Side-chain swaps in a nanobody against a cyanobacterial YcfA family protein

Target, a YcfA family protein from Cyanobacteriota: MPKKVRELKQMLHKAGFILLPKRGKGSHSYWLHALLSKPVVLSGKDSNDAKPYQEKDVIAAIEELEQLQQGDE

Starting nanobody (VHH): QVQLVESGGGLVQAGGSLRLSCAASGRNIIILNAAWFRQAPGKEREFVAAVNDDGDLYYADSVKGRFTISRDNAKNTVFLQMNSLKPEDTAVYYCAAKVRKRTGSGVTYRGYWGQGTQVTVSS

Here is the predicted structure of the unmutated complex.
Amino acid sequence: MPKKVRELKQMLHKAGFILLPKRGKGSHSYWLHALLSKPVVLSGKDSNDAKPYQEKDVIAAIEELEQLQQGDE
Amino acid sequence: QVQLVESGGGLVQAGGSLRLSCAASGRNIIILNAAWFRQAPGKEREFVAAVNDDGDLYYADSVKGRFTISRDNAKNTVFLQMNSLKPEDTAVYYCAAKVRKRTGSGVTYRGYWGQGTQVTVSS
Repeated sequence: MPKKVRELKQMLHKAGFILLPKRGKGSHSYWLHALLSKPVVLSGKDSNDAKPYQEKDVIAAIEELEQLQQGDE
Repeated sequence: QVQLVESGGGLVQAGGSLRLSCAASGRNIIILNAAWFRQAPGKEREFVAAVNDDGDLYYADSVKGRFTISRDNAKNTVFLQMNSLKPEDTAVYYCAAKVRKRTGSGVTYRGYWGQGTQVTVSS
């Protein structure tokens, strides 16, 4: 079963992403993390099934965060 | 080692202004993107403002029009100009940044948080 859009949002929230203020029109949500250059963009209602590329984007962003938070040595 | 050091906090009356600085200490580093967060006692950490490496700016609704984030790449420093301050802005302000470090054999990317600077706005 694909994840719901709400589940991807929960994953982002748990990973420390924040929902940016609305930027113009549409149903898109922009999720920024202080340590990443680009927001993760999710579209669709919370109850919708997420598209494969949305799930891939969320997972890749979380993996990048894990790499960035490794120690200095 | 890389450290982010915030400065510029303090006590200010409502309606006043402060300018926060976040400087990256260390050699052979470049700040790529940075953000400011704040946390008041008993509350969750709250997003304030961000600038990414493309120069895009992001602000929380609660500070839009009053706060301005900027970056001076030559000094590896990020600023937060806070105008029209309100008691609700009272918090510890933290900077966070993604940096690129040049090493002898290449480059690495790391994320850091500063230790925070207290801002207190009296009524």

Numbering runs sequentially along each chain, without an antibody scheme. Nothing here was measured at the bench, since both the structures and the effects of the swaps were computed predictions.

The site was mostly loops. The target's Ala34 to Ser37 stretch received hydrogen bonds from the binder's Asn33 and Asp53, while a hydrophobic patch of target Ile18, Leu20 and Leu32 lay under the binder's Phe37, Phe47 and Tyr58. CDR3 reached the target's helix at Glu64 and Leu68 and the acidic tail beyond it. Each mutant was built on and compared with the reference, meaning the best design up to that point.

The first mutant, T103K with Y112K, ranked better and became the reference. Both swaps were in CDR3. Position 103 had no lasting contact either way, and Lys112 only grazed target Leu35, as the tyrosine had. Binder Lys101 even lost its salt bridge to target Asp72. Extra positive charge may have suited the acidic tail, but the contacts did not explain the gain.

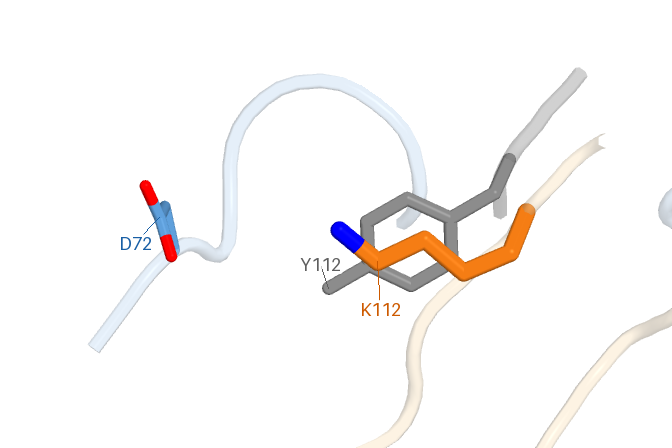
Y112K near target Asp72, with the old side chain gray, the new one orange and target residues blue. Dashes in these pictures mark polar contacts in a single prediction; the description keeps to bonds found in a majority of the models.

N33F with Y109R ranked far worse, and the binder could not be placed reliably. In CDR1, Asn33 had hydrogen bonded to target Ser37 and the backbone of Ala34 and Leu36, which a phenyl ring cannot do. Tyr109 in CDR3 had only brushed target Leu68, so the lost amide was the likelier cause.

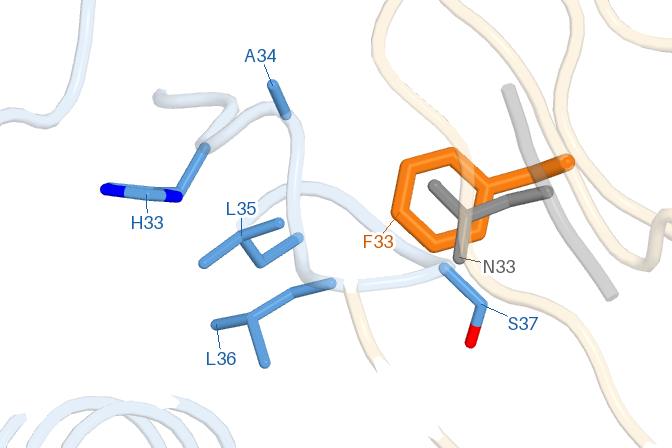
N33F beside target residues His33 to Ser37.

Predicted affinity was lower for N52E with Y109M, and the pose became uncertain. Asn52 in CDR2 had rested against target Ser37, where a longer, charged side chain may have fitted poorly. The loss of binder Tyr109 could also have contributed.

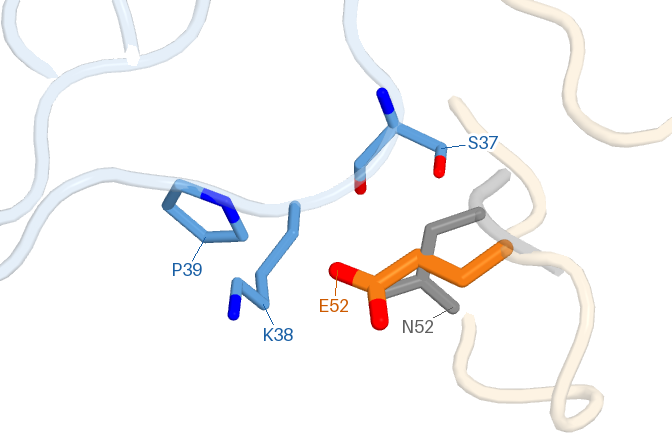
N52E with target Ser37, Lys38 and Pro39.

Y58R with Y109K ranked worse, again without a dependable pose. The ring of Tyr58 in CDR2 had lain against target Leu20, Arg23, Leu32 and Pro39. Arginine would put a positive charge on that largely nonpolar surface, close to another arginine, which seemed more costly than altering the light contact at binder position 109.

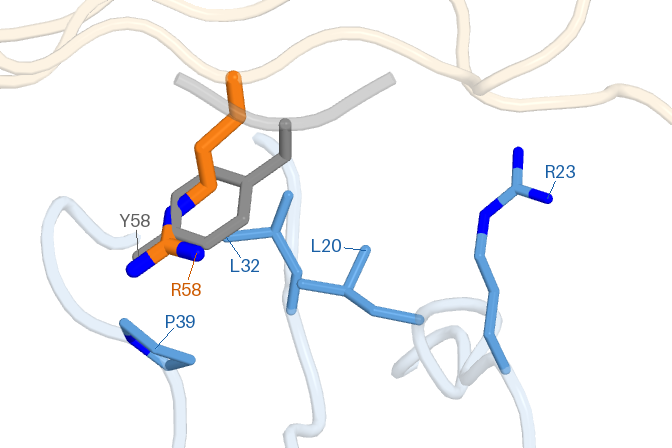
Y58R among target Leu20, Arg23, Leu32 and Pro39.

Combining K98W and R110H in CDR3 lowered predicted affinity sharply and left the placement unresolved. Binder Lys98 had formed a salt bridge with target Glu64 and leaned on Leu68, while binder Arg110 had hydrogen bonded to the backbone of target Gly71. Tryptophan cannot supply the charge, and histidine lacks arginine's reach, so either could have loosened this side of the interface.

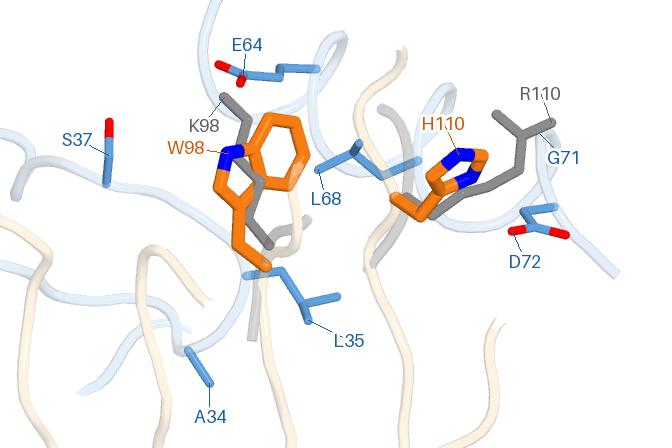
K98W and R110H with target residues including Glu64, Leu68 and Gly71.

A34G in CDR1 with T108I in CDR3 ranked better, and both were carried forward. Neither position held a steady contact before or after. Elsewhere, binder Asp53, Ala96 and Trp113 gained packing against target Ser37, Ala34 and Leu35 respectively, while binder Asn33 lost its bond to target Ala34. Removing a methyl group may have let the surfaces settle differently, though the glycine was never tested alone.

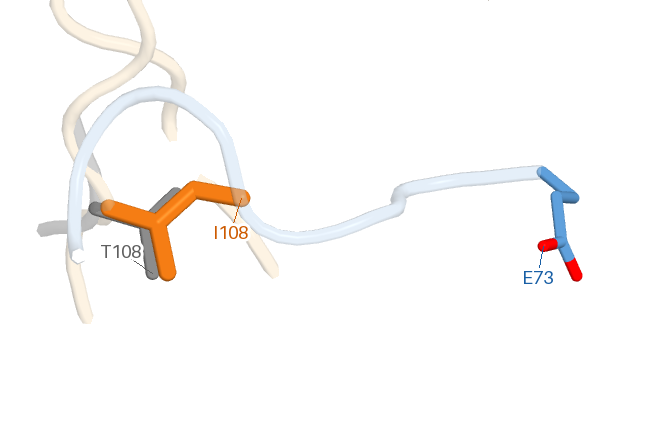
T108I with target Glu73.

K101R with V107I left predicted affinity about the same, so the reference stayed. These conservative CDR3 swaps preserved charge and hydrophobic character, and neither the old nor the new side chains engaged the target consistently.

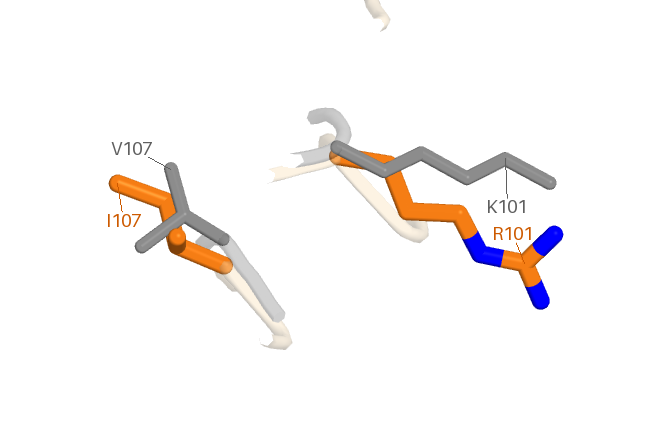
K101R and V107I, with no target residue close enough to draw.

A mutant carrying D53W, D54W, Y58I and G111V ranked far worse and had no trustworthy pose. In CDR2, Asp53 had hydrogen bonded to target Ser37, Asp54 had paired with target Lys38, and Tyr58 had covered target Leu20 and Pro39. Gly111 in CDR3 had bonded backbone to backbone with target Leu68. Added bulk, lost charge and the missing ring were all plausible causes.

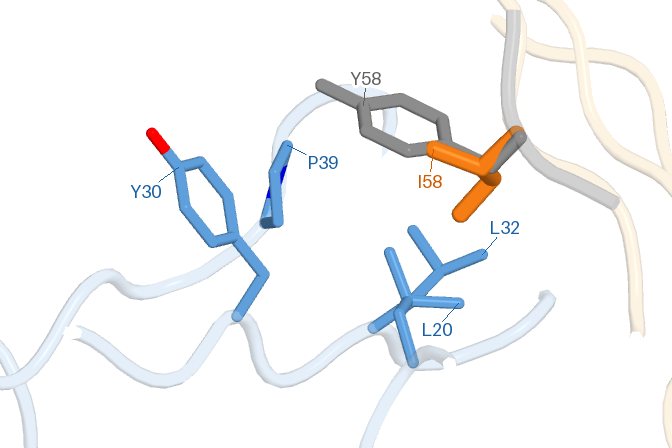
Y58I laid onto the earlier design's pose, with target Leu20, Tyr30, Leu32 and Pro39.

N52G, A96G, K98R and K112D together gave much lower predicted affinity, with no clear docking position. Binder Ala96 had touched target Ala34, and binder Lys98 had paired with target Glu64, whereas the other two positions made only glancing contacts. Glycine removed the packing methyl, arginine kept the charge but changed its geometry, and aspartate may have been repelled by the acidic tail. Their effects could not be separated.

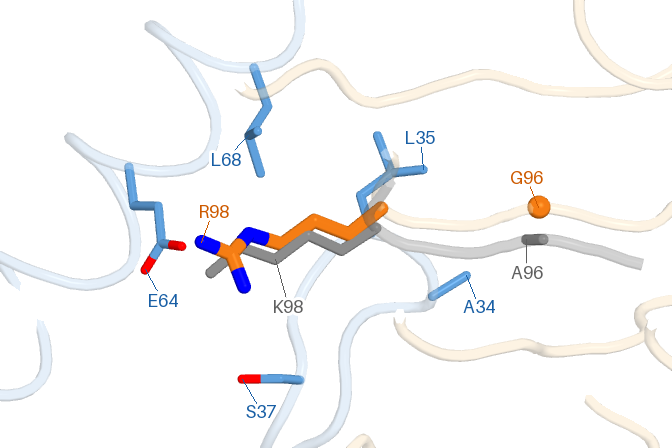
K98R and A96G with target Ala34, Leu35, Ser37, Glu64 and Leu68.

With L32F, D53V, K101R and K112Y, predicted affinity was higher, and this became the reference. Val53 in CDR2 gave up the aspartate's side-chain hydrogen bond to target Ser37 but kept the backbone bond and the packing against target Ser37 and Lys38. Phe32 in CDR1 just reached that serine, and binder Leu57 gained a backbone hydrogen bond to target Arg23. In CDR3, Arg101 formed a salt bridge with target Asp72, and the restored Tyr112 hydrogen bonded to the same residue. K101R had made no evident difference alongside V107I, so any benefit from it probably depended on the accompanying swaps.

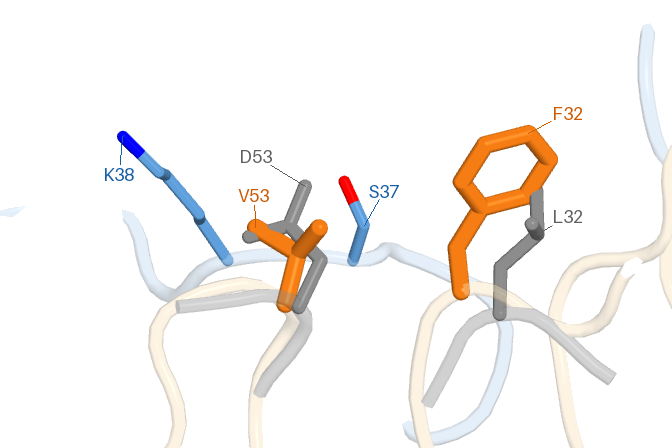
D53V and L32F beside target Ser37 and Lys38.

F32N, Y58T, K98S and Y109F ranked far worse, and the binder adopted a different pose. Binder position 58 left target Leu20, Arg23 and Pro39 for Ser37 and Lys38, and binder Ser98 had no bridge to target Glu64. The other two positions touched only lightly in either pose. Shortening two well-engaged side chains at once may have removed what set the orientation.

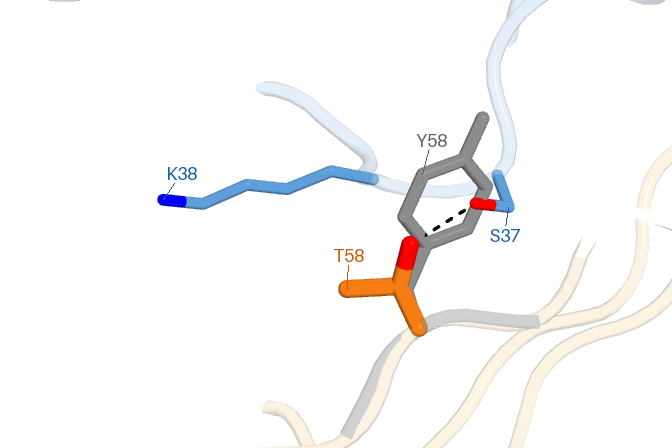
Y58T with target Ser37 and Lys38, the old binder laid onto the new pose.

Predicted affinity fell steeply for F32N with N33L in CDR1, and no convincing pose emerged. Leucine is about the size of asparagine, but its side chain cannot hydrogen bond to the backbone of target Ala34 and Leu36. Since binder Phe32 had made so little contact, this suggested that polarity mattered at position 33.

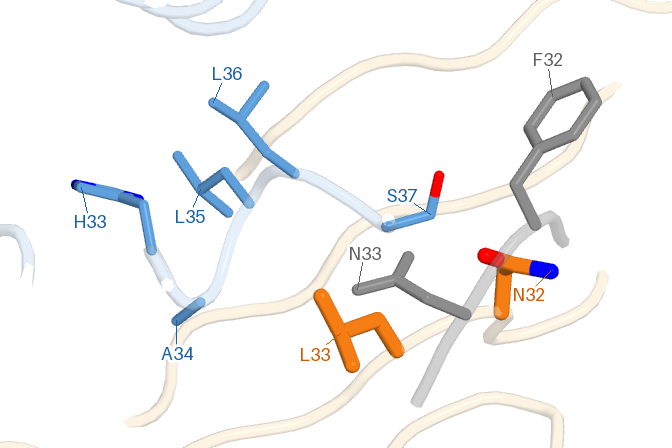
N33L and F32N along target His33 to Ser37.

The combination of F32S, A35M, V53H and Y109V ranked far worse and could not be positioned with confidence. Ala35 in CDR1 had sat against target Ala34, where methionine may not have had room. Histidine could equally have disturbed the fit of binder position 53 against target Ser37 and Lys38.

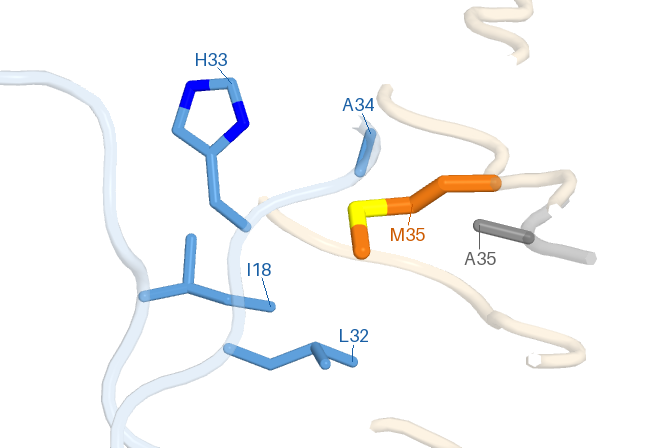
A35M with target Ile18, Leu32, His33 and Ala34.

For N33Y, Y58F, R110Y and Y112F, predicted affinity was far lower and the pose doubtful. The binder lost the Asn33 amide, the Tyr58 hydroxyl and the Tyr112 hydroxyl suited to bonding target Asp72. It also lost Arg110, which by then bonded to the backbone of target Gln70 and Gly71 and paired with Glu73. The aromatic replacements apparently could not stand in for these polar groups.

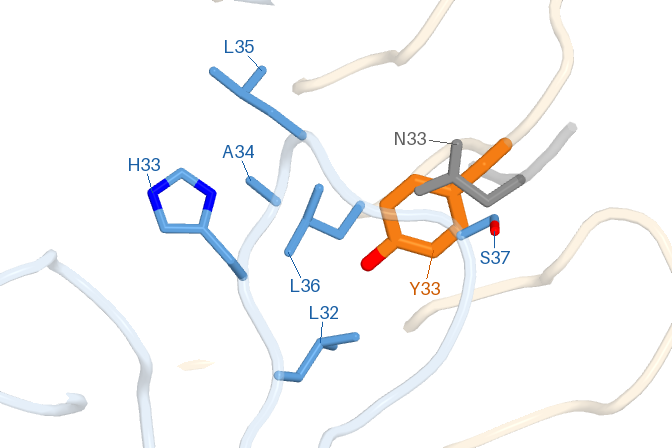
N33Y beside target Leu32 to Ser37.

V53L, A96G, K103H and Y112F ranked far worse, with contacts thinning at every swapped position. Binder Leu53 no longer held target Ser37 and Lys38, and binder Gly96 only skimmed target Ala34. At the tail, His103 lacked the lysine's salt bridge to target Glu73, and Phe112 lacked the tyrosine's hydrogen bond to target Asp72. Binder Leu57, Arg110 and Trp113 also lost contacts, suggesting a general loosening.

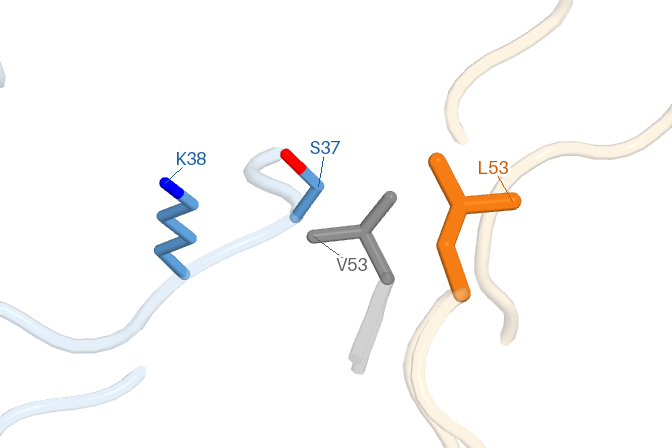
V53L with target Ser37 and Lys38.

N28T with I30S raised predicted affinity and became the reference. These CDR1 positions had no persistent target contact before or after, although binder Arg110 gained a salt bridge to target Asp72. An indirect effect on loop shape was possible, but nothing at the swapped positions accounted for the result.

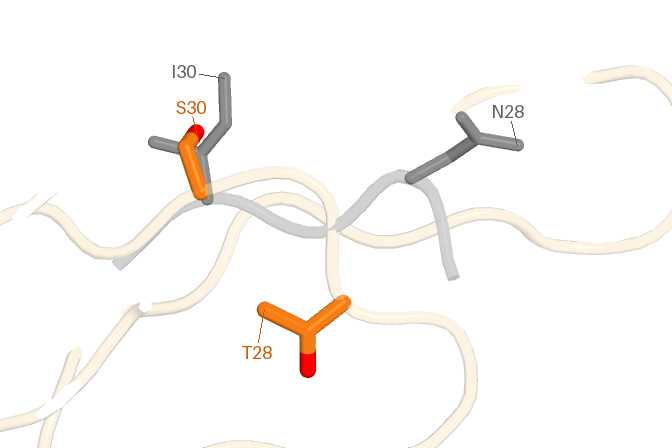
N28T and I30S, the old binder laid onto the new pose, with no target residue near enough to draw.

N33Q with Y112E ranked far worse and yielded no reliable pose. Glutamine kept the amide at binder position 33, but its extra methylene may have spoiled the fit to the target backbone. Glutamate put a negative charge where binder Tyr112 had bonded to target Asp72, so repulsion was just as plausible.

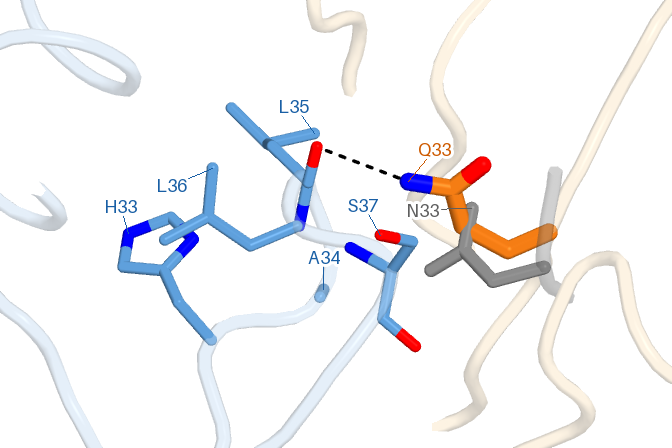
N33Q next to target His33 to Ser37.

Y58R with G111S gave much lower predicted affinity and an uncertain placement. Arginine again replaced the ring lying on target Leu20, Arg23 and Pro39. Serine added a side chain where binder Gly111 had approached target Leu68 closely enough for a backbone hydrogen bond, possibly crowding it.

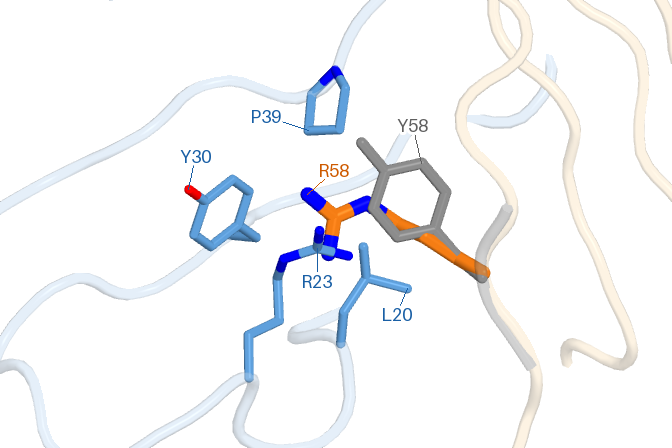
Y58R laid onto the earlier design's pose, with target Leu20, Arg23, Tyr30 and Pro39.

D54P with Y58F in CDR2 ranked far worse. Phe58 kept the tyrosine's packing partners, but Pro54 lost the salt bridge to target Lys38. Binder Val53 also lost its backbone bond and packing with target Ser37, and binder Ala50 came off target Leu32. That pointed to proline distorting the loop, without ruling out a role for the missing hydroxyl.

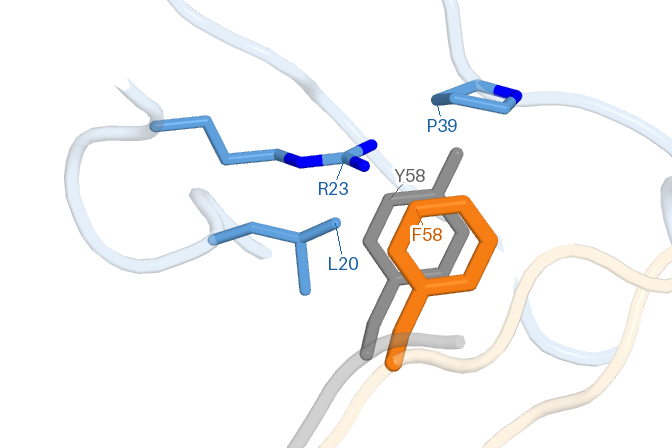
Y58F against target Leu20, Arg23 and Pro39.

The best design overall was the reference that took up N28T and I30S. It also carried L32F, A34G, D53V, K101R, T103K and T108I, with position 112 back to tyrosine. It ranked far better than the start, and its interface was predicted with confidence.

Final sequence: QVQLVESGGGLVQAGGSLRLSCAASGRTISIFNGAWFRQAPGKEREFVAAVNVDGDLYYADSVKGRFTISRDNAKNTVFLQMNSLKPEDTAVYYCAAKVRRRKGSGVIYRGYWGQGTQVTVSS

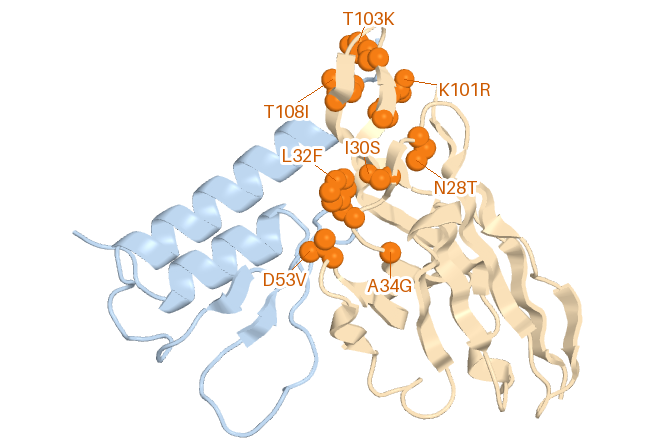
The final complex, target pale blue and binder pale orange, with side chains that differ from the start as orange spheres.

At the target's Ala34 to Lys38 loop, the predictions favored a binder with asparagine at 33 to bond to the backbone, small alanines at 35 and 96, valine at 53 with its backbone bond intact, and aspartate at 54 facing target Lys38. Over the hydrophobic patch they favored keeping binder Tyr58, alongside Phe37 and Phe47, which were never varied. For the helix and acidic tail, they favored a positively charged CDR3, with Lys98 against target Glu64, Gly111 against target Leu68, Lys103 near target Glu73, and Arg101, Arg110 and Tyr112 around target Asp72.

The predictions disfavored mutants that replaced binder Asn33, Tyr58 or Lys98, put bulky residues or proline at 53 or 54, or brought an acid to 112. Every mutant combined swaps, so these preferences remained inferences. The gains came mainly from swaps at the edge of the interface or outside it, with the central contacts left largely in place.